# Fitting a Helical Minibinder to Archease

How can a small protein cover exposed hydrocarbon while also satisfying the charges and backbone groups around it? That is the problem at this site on archease from Perkinsus olseni, where a largely nonpolar patch lies between loops. No laboratory measurement is involved: every structure and every effect described here is computed.

Target sequence: MSQEHFELPSDVNRERKWEYLDHPADVIIHAWGRDYKEALENSGEALTGYMTEITEVNPVLKEPFSLIPVAICITGWLHLIRNRYKFLEELLFLFYERDSFLTRCVRIERLDLKQGAIDAHVYGEHMDLSRHEQGTEIKAITLHGMEIDEGEDGGNRCDIHFLIDI

Starting binder, 71 residues: MSLEEQLPLMLSHLLDMNDYLSARAQDFHDNGDQWSDQERADYHADFNARKPVLLAKQAVYFVKREIYKNQ

Backbone model:
């Protein structure tokens, strides 16, 4: 086992805060949390949960996960959308570009909305077809619907919607 | 083309314009003192030409998004 030298997040098995909504050819993911950080974390788990049964994904590997900050932002709204899109796209790329890595959970340690920096760790394992069901392939994260809810909630709950191309 | 089809394309275009200007501004901030006077002038002219276009296109996007949300 390759679990040596790290501690799991205490809330690895947090209450699920996402759902999948019907859309004519694709699927809308709706994820939420107490704040934007949690909503992003839950949106990442929702991606994995669409591709396989997430309870079968063991958090035995820990990898750093970061978005490179952009020091100068022309409009804050576009910057927020870009950051959200890139976060989700990079999580999806772990599966397609990092030996089918399935993210059991992602935990953000630093979230800088002004510069678009995210420093986090992903916990999971590589897909093993003898243990993990093959759910639906996600072809892409799309921008459709992603812009609907930014800046709306007064800070006691945050909701994220986005369309995945399947 | 329907609004449902237009909005993602418009957003992608806005993000591309924003990325371009952000990268140019970063380069100027980091290295602009090393540029010639003409290069700095060209940067400012390009930036001042493009930023209002970005903001105008963003405003159009918000109007169309609001129309779509009310359908």

The binder lays two helices across the target's Ile74, Trp77 and Leu78. Each round swaps binder residues in the working design, the best so far, and is judged against it.

## The rim and the central patch

Problem: What does Glu4→Tyr + Ser12→Glu do, early in helix 1?

Solution: Computed binding goes up, and both swaps are kept. Tyr4 preserves the hydrogen bond to target His23 and the contact with His144, and now also rests against His23. Glu12 lies against target Leu143, which serine only grazed, while binder Asp16 gains a salt bridge to target Arg82. Longer reach may help, though neither swap is tested alone.

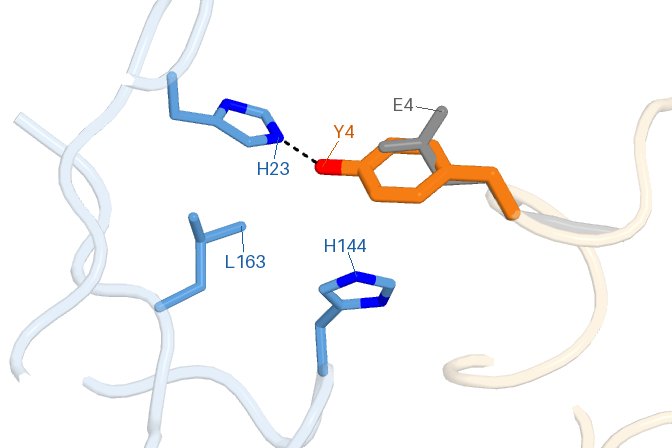
Glu4→Tyr near target His23, His144 and Leu163, with the old side chain gray, the new one orange and target residues blue. In every panel, a dashed line is a polar contact in that particular model; a bond that most other predictions lack is treated as absent in the text.

Problem: How does Asp16→Tyr + Leu54→Tyr + Gln58→Val fare, across both helices?

Solution: This is expected to be a much weaker binder, with no reliable pose. Tyr16 cannot replace aspartate's salt bridge to target Arg82, and Val58 shortens a side chain that met target Trp77. Tyr54 adds bulk where leucine brushed target Ile74, Thr75 and Leu78. Any of these could be responsible.

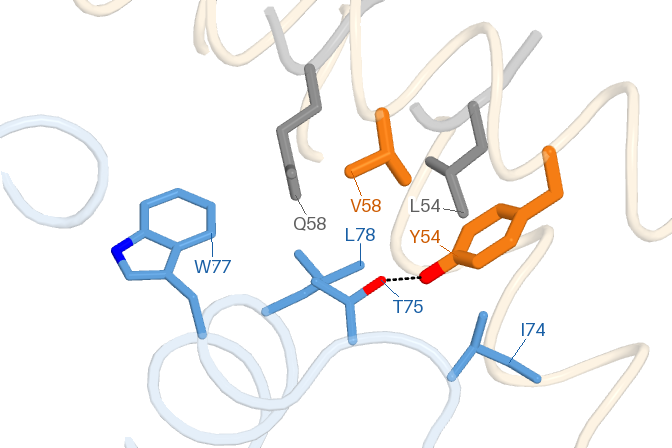
Leu54→Tyr + Gln58→Val beside target Ile74, Thr75, Trp77 and Leu78.

Problem: What follows from Phe47→Asn in helix 2?

Solution: The swap is predicted to be very harmful. Phe47 covers target Ile74, and the variant has no dependable placement. A small polar amide is probably a poor partner for that hydrocarbon.

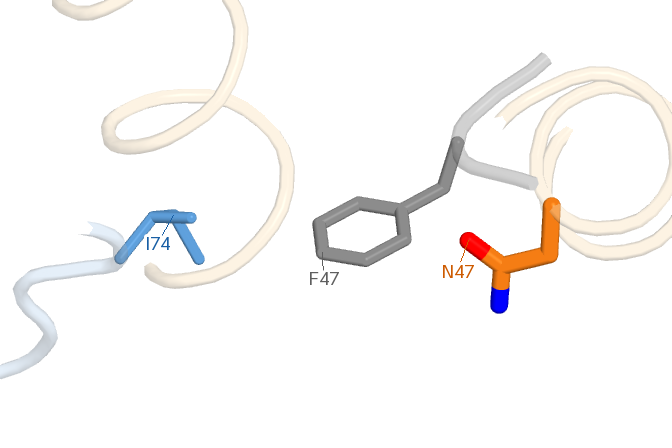
Phe47→Asn near target Ile74, overlaid on the earlier design's pose.

Problem: And Phe47→Met?

Solution: Computed binding falls sharply, again leaving the pose uncertain. Methionine is nonpolar, so greasiness alone seems insufficient. Both replacements suggest that the broad, rigid ring matters, either against target Ile74 or in bracing the binder.

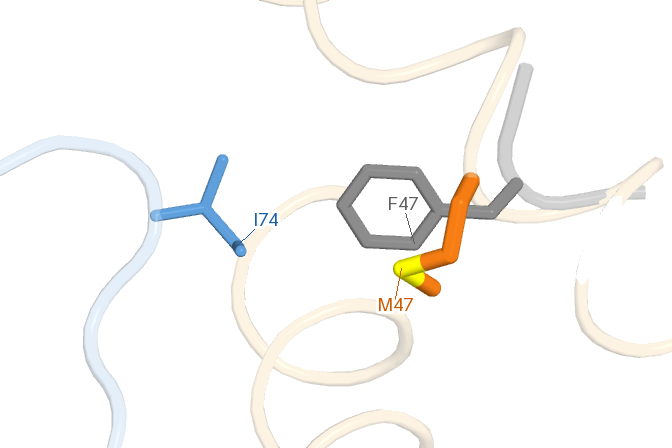
Phe47→Met near target Ile74, overlaid on the earlier design's pose.

Problem: What comes of Leu15→Phe + Leu54→Gln, one in each helix?

Solution: The pair is predicted to bind far more weakly, and no convincing complex emerges. Leu15 nestles among target Leu78, Ile81, Arg82 and Leu143, where a ring may not fit. Gln54 also brings polarity to the edge of the nonpolar patch.

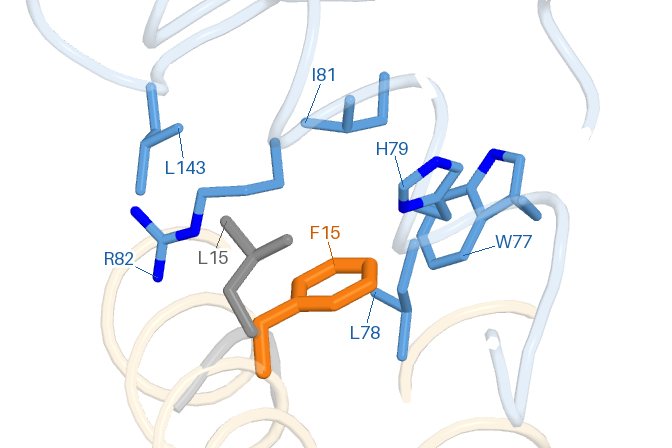
Leu15→Phe overlaid on the earlier design's pose, among target Trp77, Leu78, His79, Ile81, Arg82 and Leu143.

Problem: How does helix 1 respond to Leu15→Gln + Ser22→Val?

Solution: Computed binding drops steeply, and the pose is unresolved. Glutamine would put an amide in leucine's mostly nonpolar niche. Valine removes a hydroxyl that lay just within reach of target Ile72, Cys73 and Ile74. Their effects cannot be separated.

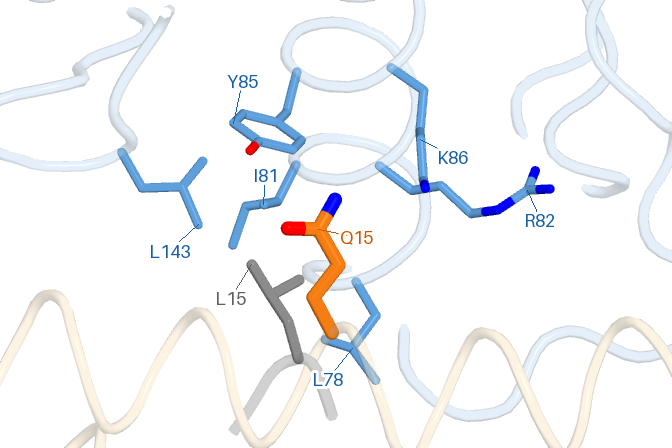
Leu15→Gln with target Leu78, Ile81, Arg82, Tyr85, Lys86 and Leu143.

Problem: What about Leu21→His in helix 1 with Tyr61→Lys in helix 2, that is, Leu21→His + Tyr61→Lys?

Solution: A far weaker binder is expected, with no settled position. Leu21 only skims target Ile74, whereas Tyr61 leans on target Trp77. Trading that ring for a flexible, charged chain plausibly hurts, but His21 could also disturb the binder's own packing.

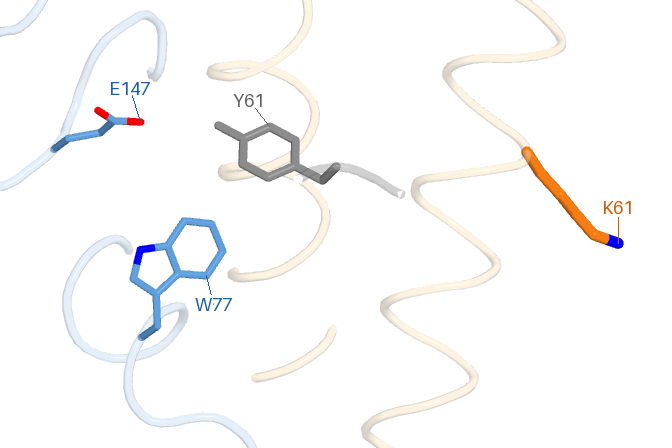
Tyr61→Lys near target Trp77 and Glu147, overlaid on the earlier design's pose.

## Along the target's loops

Problem: Where does Tyr4→Glu + Ser22→Pro + Leu54→Thr lead?

Solution: The combination is predicted to be severely harmful, and its placement is unreliable. It removes the ring beside target His23 and His144 and shrinks the side chain near target Leu78. Proline, lacking a backbone NH, may also distort helix 1 beside target Ile72.

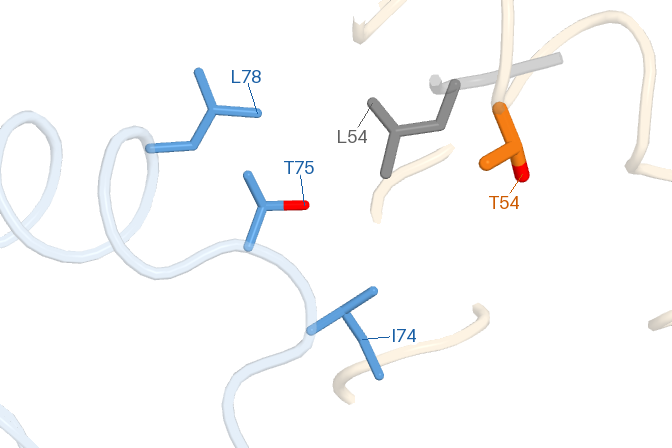
Leu54→Thr overlaid on the earlier design's pose, near target Ile74, Thr75 and Leu78.

Problem: What is the effect of Tyr4→Glu + Ser22→Val + Lys51→Tyr?

Solution: Computed binding goes down, with no trustworthy pose. Tyr4's ring and Ser22's hydroxyl both disappear, while a ring replaces a lysine that scarcely reached target Ile74. This round alone cannot assign the loss.

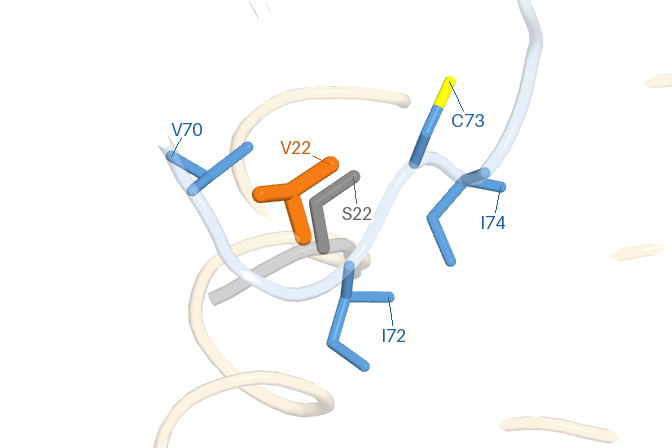
Ser22→Val beside target Val70, Ile72, Cys73 and Ile74.

Problem: How does Leu11→Met + Lys69→Gly compare?

Solution: It is predicted to bind more weakly, and its position is uncertain. Leu11 fits against target Trp77, Ile81 and Leu143, which floppier methionine may fill less well. Lys69 has no lasting target contact, but glycine could loosen the end of helix 2.

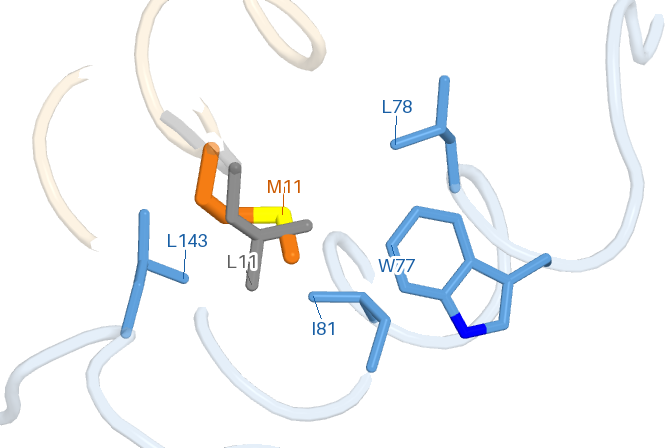
Leu11→Met among target Trp77, Leu78, Ile81 and Leu143.

Problem: What happens with Tyr4→Glu + Ser22→Val + Phe62→Leu?

Solution: This is expected to be a weaker binder. Glu4 loses steady contact with the target, Val22 meets target Val70, and Leu62 still touches target Trp77 as phenylalanine did. Binder His29 and Gln58 gain contacts with target Ala71 and Thr75, respectively. However, the Glu12 contact, the Asp16 salt bridge and binder Asn18's hydrogen bond to the target Thr75 backbone vanish, suggesting that helix 1 shifts.

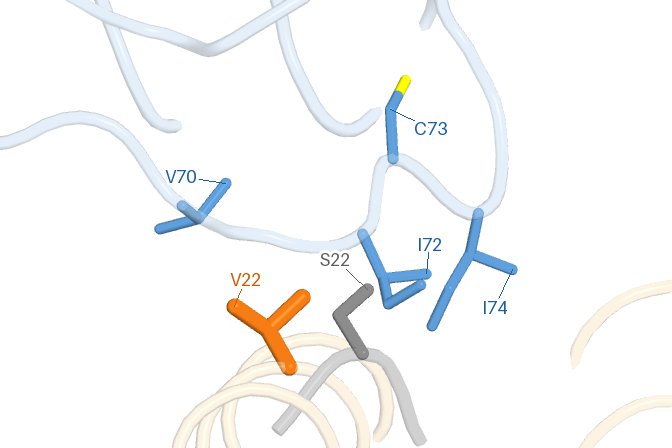
Ser22→Val with target Val70, Ile72, Cys73 and Ile74.

Problem: What does Glu12→Phe + Ser22→Phe + Arg65→Tyr bring?

Solution: Computed binding plunges, leaving no credible pose. Tyr65 gives up arginine's salt bridge to target Glu147. The other rings may crowd target Leu143 and the loop around target Ile72, where slimmer side chains sat.

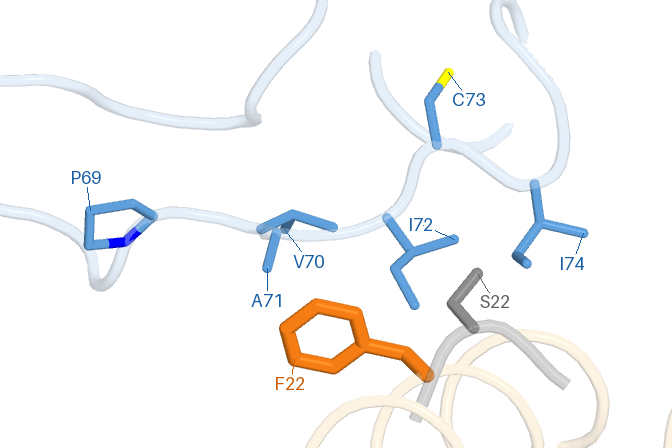
Ser22→Phe beside target Pro69, Val70, Ala71, Ile72, Cys73 and Ile74.

Problem: What does Lys51→Tyr do by itself in helix 2?

Solution: The variant is predicted to bind much more tightly and becomes the working design. Tyr51 settles against target Ile74, probably shielding it better than lysine did. Binder Asn18 and Gln26 also gain packing against target Thr75 and Ala71, respectively. The loss in round 9 therefore likely came from the accompanying swaps.

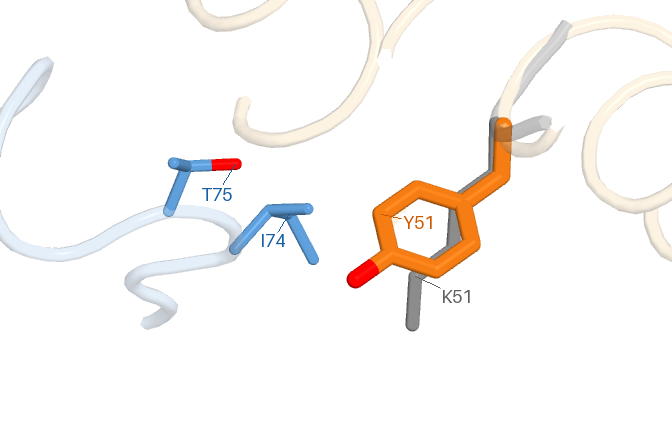
Lys51→Tyr beside target Ile74 and Thr75.

Problem: How does Pro8→Asn play out, early in helix 1?

Solution: It is predicted to be strongly harmful. Asn8 keeps proline's contact with target His144 and hydrogen-bonds to the target Gly145 backbone, while binder Glu12 bonds to His144. Yet binder Tyr4 loses its bond to target His23, Glu12 leaves target Leu143, and Asp16 parts from target Arg82. The new bonds apparently fail to compensate.

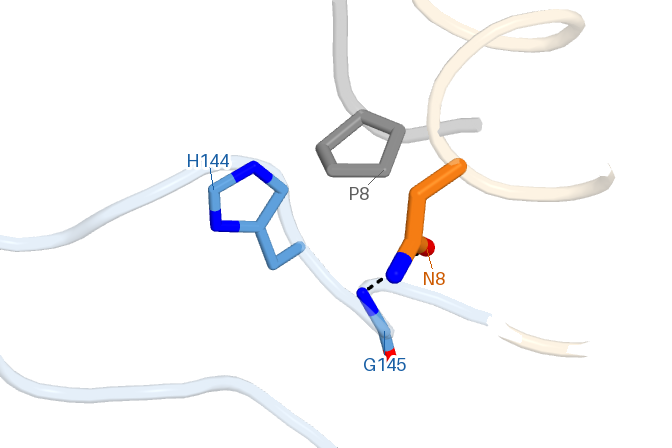
Pro8→Asn beside target His144 and Gly145.

Problem: What results from Asp19→Tyr + Tyr51→Trp?

Solution: Computed binding goes far down, and the pose becomes doubtful. Tyr19 removes a salt bridge to target Arg82, and tryptophan may be too large for tyrosine's place against target Ile74. Either could explain it.

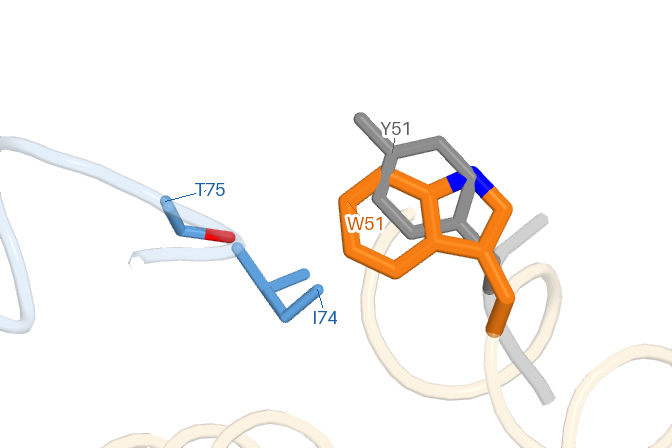
Tyr51→Trp near target Ile74 and Thr75.

Problem: What is the verdict on Pro8→Asn + His44→Gln + Arg65→Lys?

Solution: Together they are predicted to be helpful, and all are kept. Asn8 hydrogen-bonds to target His144 and the Gly145 backbone and touches Ile148. Binder Tyr4 leaves target His23 for Ile148 and a hydrogen bond to Asp149, and binder Leu7 also reaches Ile148. Lys65 retains arginine's salt bridge to target Glu147 but not its Ile148 contact. Neither histidine nor glutamine at position 44 steadily touches the target. Since Asn8 alone does badly, its value seems to depend on its companions, in a way the contacts do not explain.

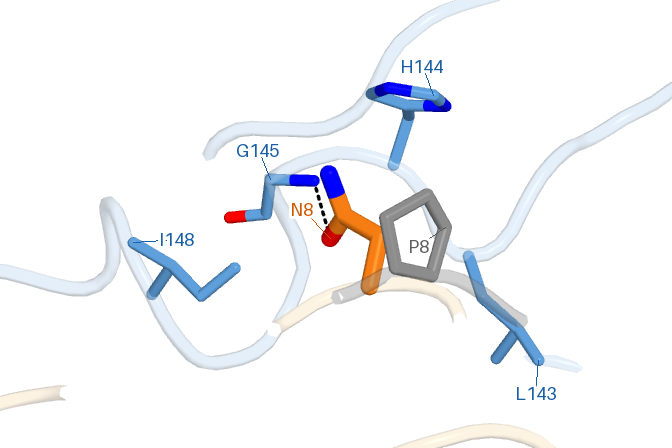
Pro8→Asn with target Leu143, His144, Gly145 and Ile148.

## The whole interface

The best design comes from round 16, carrying Tyr4, Asn8, Glu12, Gln44, Tyr51 and Lys65. It is expected to bind far more tightly than the start, and its modelled interface is confident.

Final binder: MSLYEQLNLMLEHLLDMNDYLSARAQDFHDNGDQWSDQERADYQADFNARYPVLLAKQAVYFVKKEIYKNQ

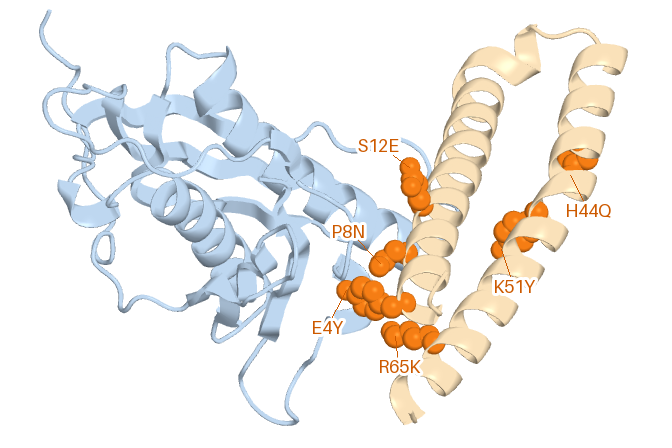
The final complex, with the target pale blue, the binder pale orange and side chains that differ from the start as orange spheres.

The predictions favor aromatic cover for target Ile74 from binder Phe47 and Tyr51, the clearest lesson because both positions are tested alone. Combined swaps more tentatively support leucines at binder positions 11 and 15 and Tyr61 beside target Trp77. Around that center, the favored design pairs binder Asp16 and Asp19 with target Arg82, and a positive side chain at binder position 65 with target Glu147. Small, polar Ser22 hydrogen-bonds to the target's loop backbone, while binder Tyr4 and Asn8 engage the stretch from target His144 to Asp149.

The predictions discourage replacing the ring at position 47 with asparagine or methionine, and introducing Asn8 alone. They also lean against combinations that remove salt bridges, alter the central leucines, or put bulk or proline at position 22.